# Mutating a minibinder against a bacterial Roadblock/LAMTOR2 domain protein

The binder covered a surface running from the target's N-terminal helix, across an extended loop and an acidic helix, to a neighbouring loop and strand. The target was a bacterial Roadblock/LAMTOR2 domain-containing protein, and the 93-residue minibinder met it with its second and third helices.

Target sequence: MEHETNLKATMSRLVITEEQQDQLDETLQTLLNATRGRSVMLIERSGLLLSSFGNEIANNIAISSLIAGIFKSITALSALMGESEIRTMQHRGSGTNLILNLLESGDILALMVTHQVEPKDYEAPVEGAIKILSPILIAARDSTKKNTPYFGKDSISLILGKL

Starting binder: MTIEEMLEKAIAVLREVLATVDLTPEEREVLEEQLGRGEAYLELLRERKEKLAQAESEEDREKYAKRLFDLTPQIKKMIGESPEIIAIILRSK

The predicted pose of the binder on its target:
Amino acid sequence: MEHETNLKATMSRLVITEEQQDQLDETLQTLLNATRGRSVMLIERSGLLLSSFGNEIANNIAISSLIAGIFKSITALSALMGESEIRTMQHRGSGTNLILNLLESGDILALMVTHQVEPKDYEAPVEGAIKILSPILIAARDSTKKNTPYFGKDSISLILGKL
Amino acid sequence: MTIEEMLEKAIAVLREVLATVDLTPEEREVLEEQLGRGEAYLELLRERKEKLAQAESEEDREKYAKRLFDLTPQIKKMIGESPEIIAIILRSK
Repeated sequence: MEHETNLKATMSRLVITEEQQDQLDETLQTLLNATRGRSVMLIERSGLLLSSFGNEIANNIAISSLIAGIFKSITALSALMGESEIRTMQHRGSGTNLILNLLESGDILALMVTHQVEPKDYEAPVEGAIKILSPILIAARDSTKKNTPYFGKDSISLILGKL
Repeated sequence: MTIEEMLEKAIAVLREVLATVDLTPEEREVLEEQLGRGEAYLELLRERKEKLAQAESEEDREKYAKRLFDLTPQIKKMIGESPEIIAIILRSK
């Protein structure tokens, strides 16, 4: 059990198909437009940037890594304090707010808006985006086990044919 | 060496380990899943390269160039993980 847990914890399981990517991208663009946001990022649980829209930021890769580190640190803090997992964060900057949400998939949705955009204006769109994004990302990890043409019953035949 | 070539080599190593190492059912499942992921990434990489080459608008060229750019770190992560997974399995022997 501990050996198996260590193996699975090391392994990245995410493969996003073109159709899934279309759905993720459409959802992010819709969220950005609905909130009049400056930027939106979808970040894989280890810090890899999966997609982004809005104002081009030269350090998106570095920013996505730092955001993932923030949630890792807060998860550790919450565990030490005996609190439930913190799933949302807001960071108020000089002219913008950075709104972070941890998805059920373990991935992170980051939305940057100006101070003129109030919680009442972004909370419902963000919740709607999460409800779309999280199942897609869960499916993208599960479908590599079951649904790729190389890895179901047909995929086993293909692999054996390579022998 | 291109990212495609690195991925092909990672796939070949996974196949060799599956063929030559005495694996428990659980270890075999993990490596078969990792091999499957590698092969799915290779197919996706080739598909995105083809779509970029066939793109007729600037919008589509930017779309598929972005998707290729975004895929490369994911493939590198999978490639980097494969030796780690193999090392964990071999250490248990």

Nothing here was measured: the structures were modelled, and every effect on binding was a computational judgement of the modelled interface. Each trial mutated the best binder so far, called the parent.

## Trial 1: K77R

K77R, in helix 3, was predicted to improve binding. The lysine had rested against target L48, whereas the arginine formed a salt bridge with target E44 and a hydrogen bond to target S46. Its longer reach and broad guanidinium group probably suited this polar spot, although binder Q34 and I85 lost contact with target M11. The mutant became the parent.

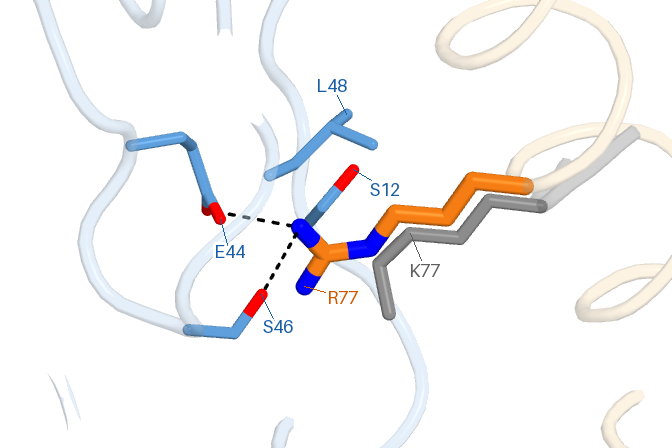
K77R beside target S12, E44, S46 and L48, with the old side chain gray, the new one orange and target residues blue. Dashes in these pictures mark polar contacts in a single prediction; a bond that most other predictions lack is treated as absent in the text.

## Trial 2: E47S and Q74N

Together, E47S and Q74N were predicted to impair binding severely. In helix 2, the serine removed a negative charge near target E18 but made no lasting contact. In helix 3, the shorter amide at 74 lay against target L48 instead of L50. The whole binder shifted, and its E33 lost a salt bridge to target R13. Neither mutation could be blamed individually, and both were dropped.

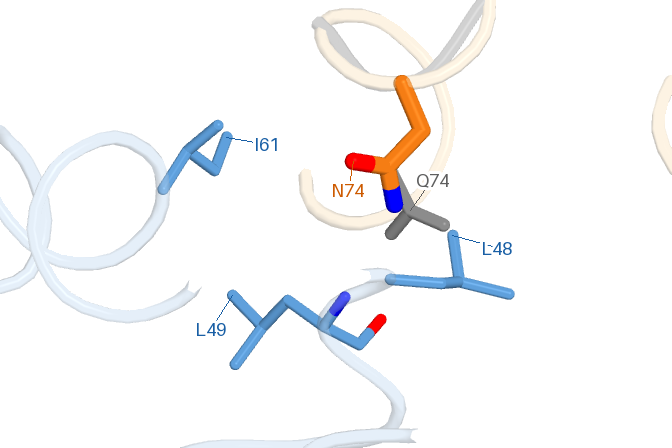
Q74N near target L48, L49 and I61, with the old binder laid onto the new pose.

## Trial 3: Y41F

Y41F, in helix 2, left predicted binding about the same. Phenylalanine kept the ring contact with target V15 but gave up the hydrogen bond to the backbone of target L14, suggesting that the hydroxyl contributed little. The parent was retained.

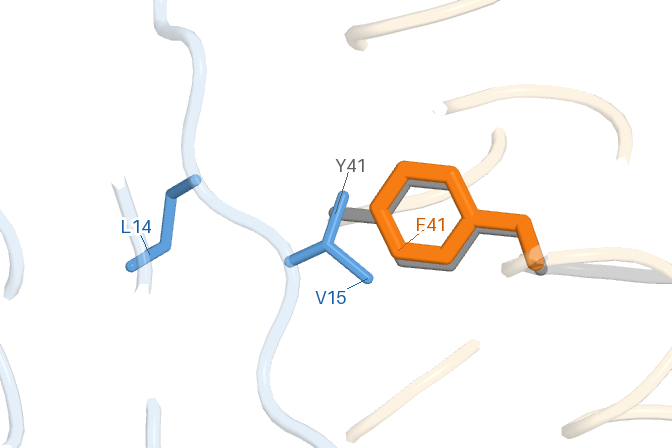
Y41F beside target L14 and V15.

## Trial 4: E26V and I88M

Binding was predicted to improve with E26V and I88M. Valine, in helix 2, stayed against target E4 without the glutamate's like charge, while methionine, in helix 3, touched target N6 and L7 as isoleucine had. Binder Q34, L44 and S92 gained contacts with target M11, T17 and H3, respectively. Relief of repulsion was a plausible but unproven explanation. Both mutations were carried forward.

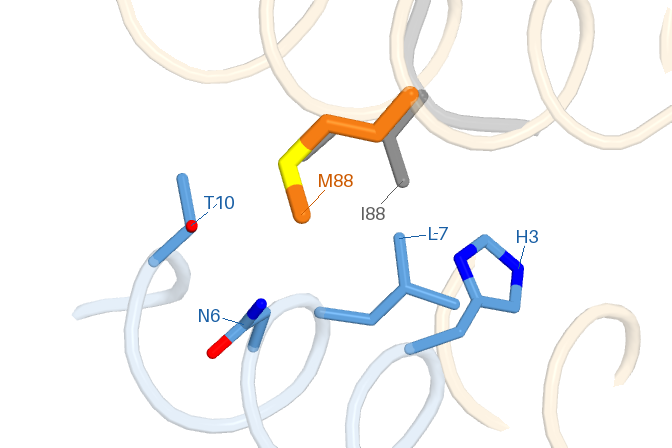
I88M among target H3, N6, L7 and T10.

## Trial 5: R37I and D70L

The pair R37I and D70L was predicted to improve binding. Isoleucine, in helix 2, gave up a hydrogen bond to target S12 but still lay against target R13 and V15, now without putting a positive charge beside R13. In helix 3, D70 had only grazed target L50 and S51, whereas leucine settled against target L49 and I57.

Binder K66 also moved its hydrogen bond from target S51 to the backbone of S52. Both new side chains seemed better matched to their largely nonpolar contacts, though their contributions could not be separated. This design became the parent.

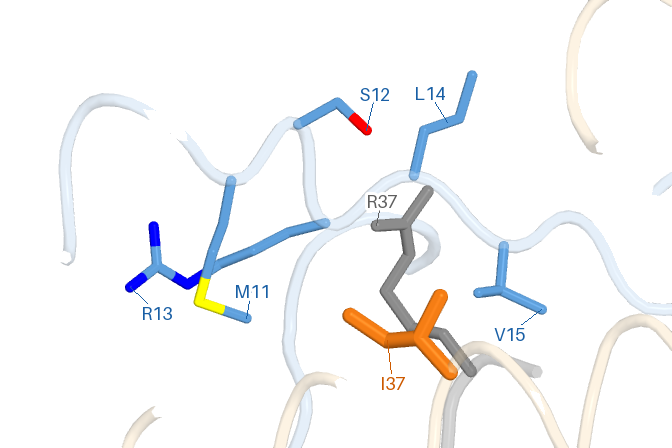
R37I against the target loop from M11 to V15.

## Trial 6: Y41H and Q74L

Y41H with Q74L made no clear difference to predicted binding. Histidine preserved both the hydrogen bond to the target L14 backbone and the contact with target V15. Leucine engaged target L48 and L50, which the glutamine had only brushed, yet the extra nonpolar contact brought no evident gain. Neither was kept.

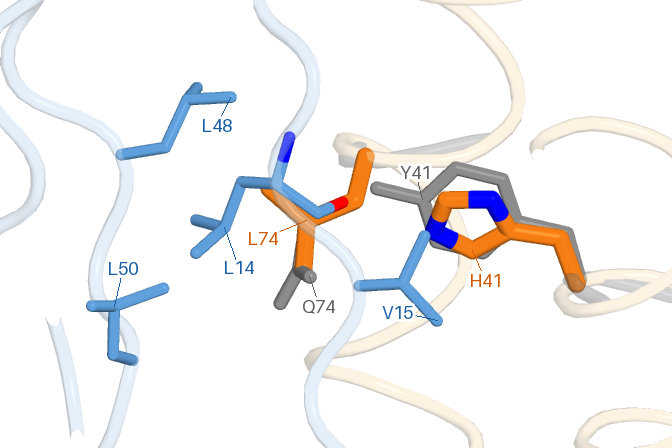
Q74L and Y41H with target L14, V15, L48 and L50.

## Trial 7: F69P and R77K

F69P combined with R77K was predicted to impair binding sharply. Proline lost the phenylalanine's contacts with target I57 and I61 and, lacking a backbone NH, may have strained helix 3. Lysine fell back onto target L48, abandoning E44 and S46. Both changes probably cost something, and the parent stood.

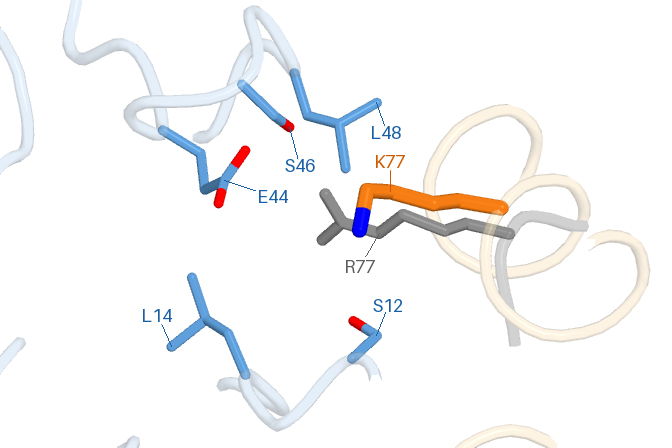
R77K near target S12, E44, S46 and L48.

## Trial 8: V26E and M88I

Reverting both positions with V26E and M88I had little predicted effect on binding. The like charge beside target E4 returned, and isoleucine touched target L7 but not N6. Whatever the pair had contributed in trial 4 was not evident in this parent, which weakened the repulsion argument. V26 and M88 stayed.

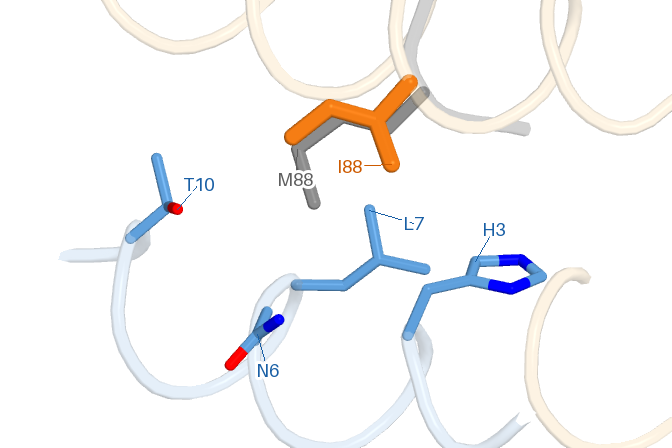
M88I beside target H3, N6, L7 and T10.

## Trial 9: R67Y and R77H

Predicted binding held roughly level with R67Y and R77H, both in helix 3. Tyrosine replaced salt bridges to target E18, D22 and D25 with hydrogen bonds to D22, and lay along Q21 and D25. Histidine traded target E44 and S46 for L48. Meanwhile, binder K51 and K63 formed salt bridges with target E18, perhaps offsetting the losses. The parent was unchanged.

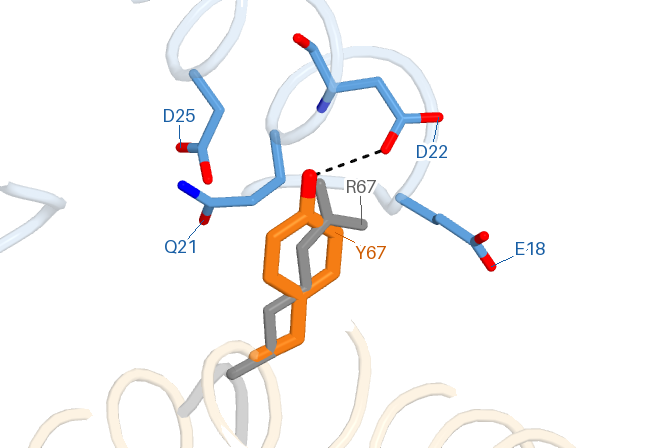
R67Y facing target E18, Q21, D22 and D25.

## Trial 10: Q54T

Q54T was predicted to be neutral for binding. Neither side chain at this helix 2 position made a persistent contact with the target, so there was probably little to gain or lose. It was not adopted.

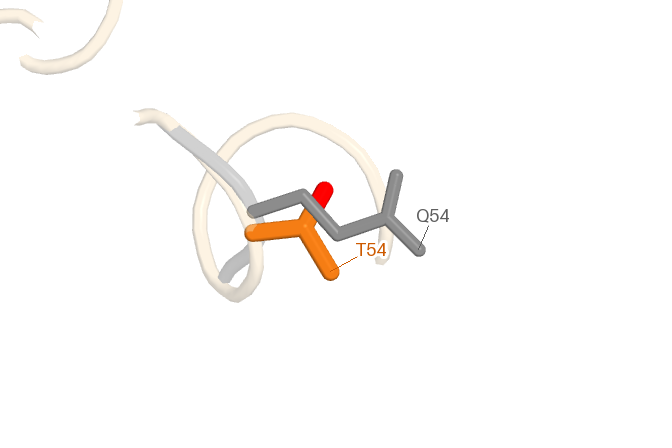
Q54T, with no target residue close enough to be drawn.

## Trial 11: Y64V

With Y64V, in helix 3, predicted binding hardly moved. The tyrosine had only skimmed target E18, and valine made no consistent contact. Binder K51 gained a salt bridge to target E18 while binder K63 lost its own to target D22, possibly an even exchange. The tyrosine was kept.

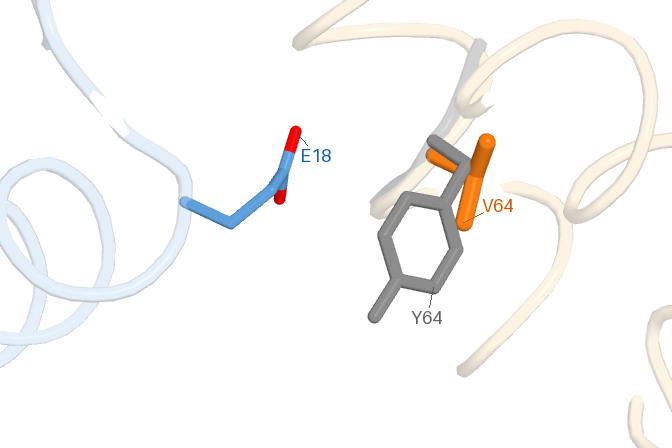
Y64V near target E18.

## Trial 12: R77H

On its own, R77H was predicted to impair binding. Histidine touched target L48 but lost the arginine's contacts with S12, E44 and S46, presumably because it was shorter and largely uncharged. The same mutation had been tolerated in trial 9, hinting that R67Y compensated there. R77 remained.

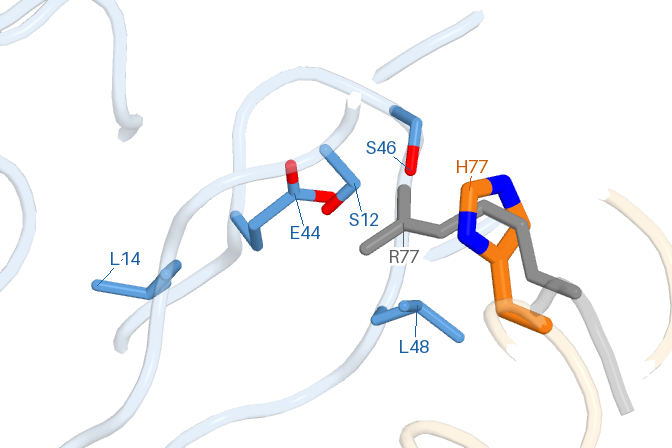
R77H near target S12, E44, S46 and L48.

## Trial 13: E33Q and E84R

E33Q and E84R together left predicted binding essentially unchanged. Glutamine, in helix 2, kept the contact with target M11 but lost target S143 and the salt bridge to R13. Arginine, in helix 3, leaned on target T10, which the glutamate had scarcely reached. Either both effects were small or they cancelled, and the pair was set aside.

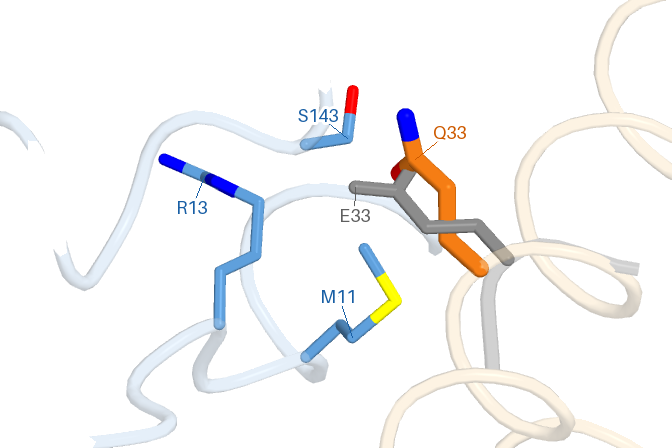
E33Q with target M11, R13 and S143.

## Trial 14: I37L and R77E

Introducing I37L and R77E was predicted to impair binding greatly. Leucine kept target R13 but lost V15. Glutamate only grazed target S46 and L48, and put an acid where arginine had paired with target E44. Given trial 12, the charge reversal was the likelier cause, though the leucine may have contributed. Both were discarded.

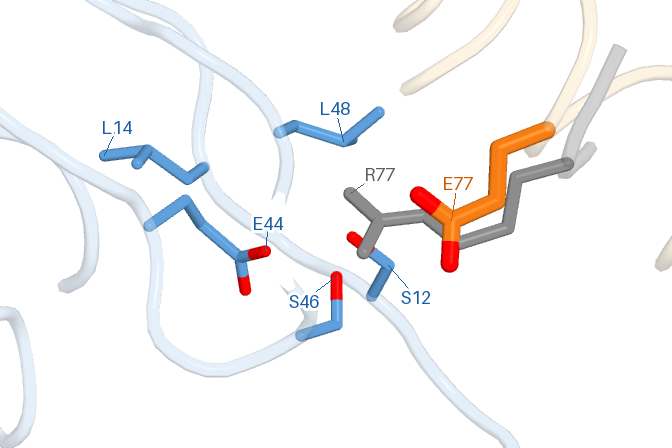
R77E near target S12, E44, S46 and L48.

## Trial 15: V26Q

No appreciable change in binding was predicted for V26Q. Glutamine lay against target E4 just as valine had, while binder S92 lost touch with target H3. Position 26 appeared tolerant of polar and nonpolar side chains alike, and valine stayed.

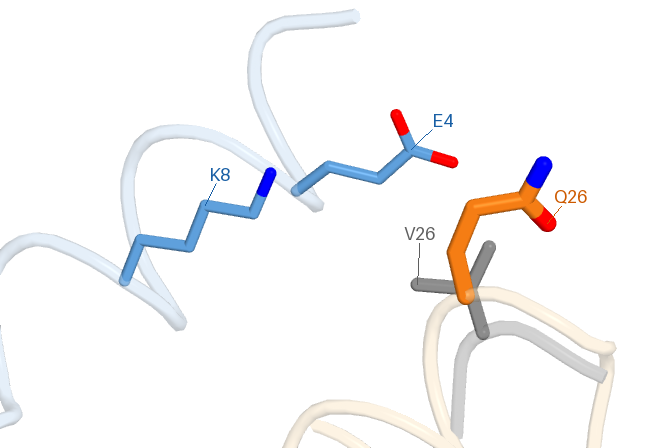
V26Q beside target E4 and K8.

## Trial 16: P73L and I85Y

P73L and I85Y, both in helix 3, were predicted to impair binding badly. Leucine made only glancing contact with target L48 and I61, and tyrosine lost the isoleucine's contact with target T10. The binder shifted, giving up contacts with target H3, L7 and M11 and touching the target's C-terminal K162 and L163. The added bulk may not have fitted the original pose, but neither mutation was isolated. The parent was retained.

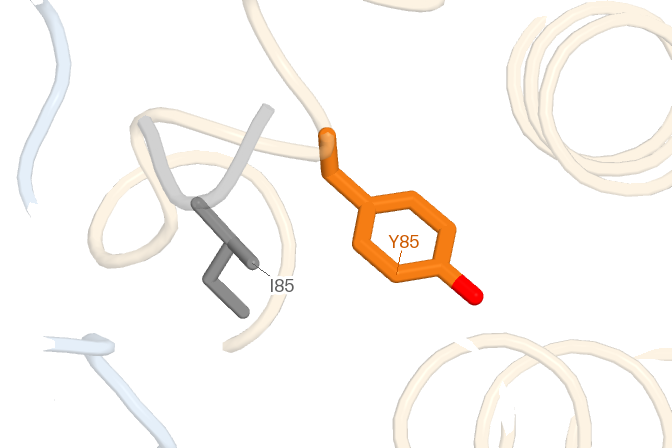
I85Y with the old binder laid onto the new pose and no target residue close enough to be drawn.

## Trial 17: R48L and E81D

Predicted binding was much the same after R48L and E81D. Leucine, in helix 2, still touched target E18, and binder K51 supplied a salt bridge in place of the arginine's. The shorter aspartate, in helix 3, lost the contact with target M11 and the hydrogen bonds to S12. The contacts did not explain why that cost so little. Neither mutation was carried forward.

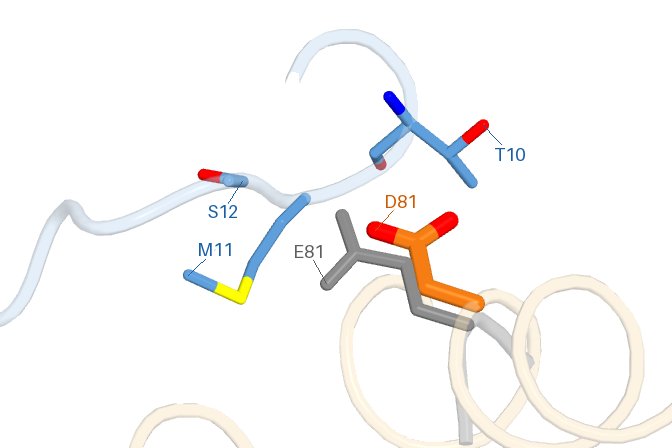
E81D near target T10, M11 and S12.

## Trial 18: E84D

E84D had no real effect on predicted binding. Both acids only brushed target T10, consistent with a peripheral position, and the parent stayed as it was.

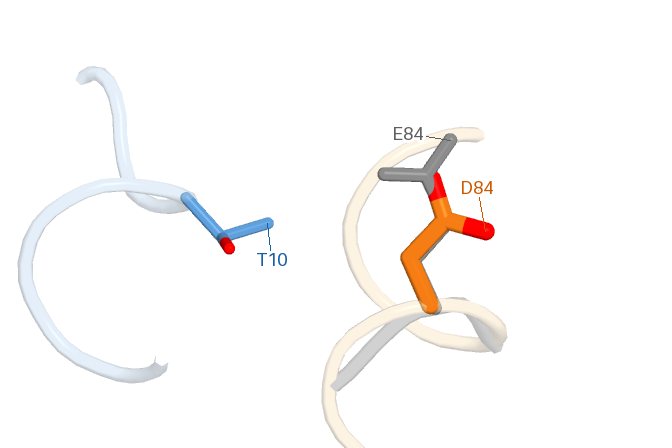
E84D beside target T10.

## The overall best design

The best design came from trial 5 and carried E26V, R37I, D70L, K77R and I88M. It was predicted to bind far better than the starting binder, and its interface was modelled with confidence.

Final binder: MTIEEMLEKAIAVLREVLATVDLTPVEREVLEEQLGIGEAYLELLRERKEKLAQAESEEDREKYAKRLFLLTPQIKRMIGESPEIIAMILRSK

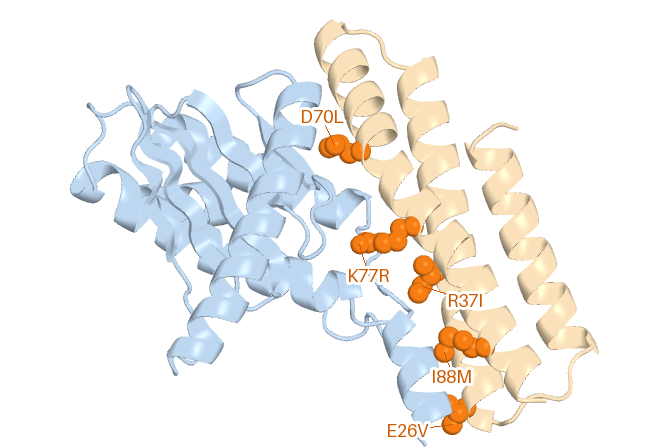
The final complex, with the target pale blue, the binder pale orange and side chains that differ from the start as orange spheres.

## What this target wants from a binder

The predictions most clearly favored arginine at binder position 77, reaching target E44 and S46. Lysine and histidine missed those partners, and glutamate appeared in one of the poorest designs. They also favored, as a pair, isoleucine at 37 against target R13 and V15 and leucine at 70 against target L49 and I57. Binder F69 extended that nonpolar contact to target I61.

The target's acidic E18, D22 and D25 were met by binder R48, K63 and R67, although losing one arginine could be tolerated when other side chains stepped in. At binder position 41, tyrosine and phenylalanine both served against target V15, as did histidine alongside Q74L. V26 and M88 helped only in an earlier parent, while positions 54, 64 and 84 seemed permissive.

The predictions argued against replacing R77, and probably against proline at 69. They also disfavored E47S with Q74N and P73L with I85Y, pairs that each displaced the binder from its modelled pose.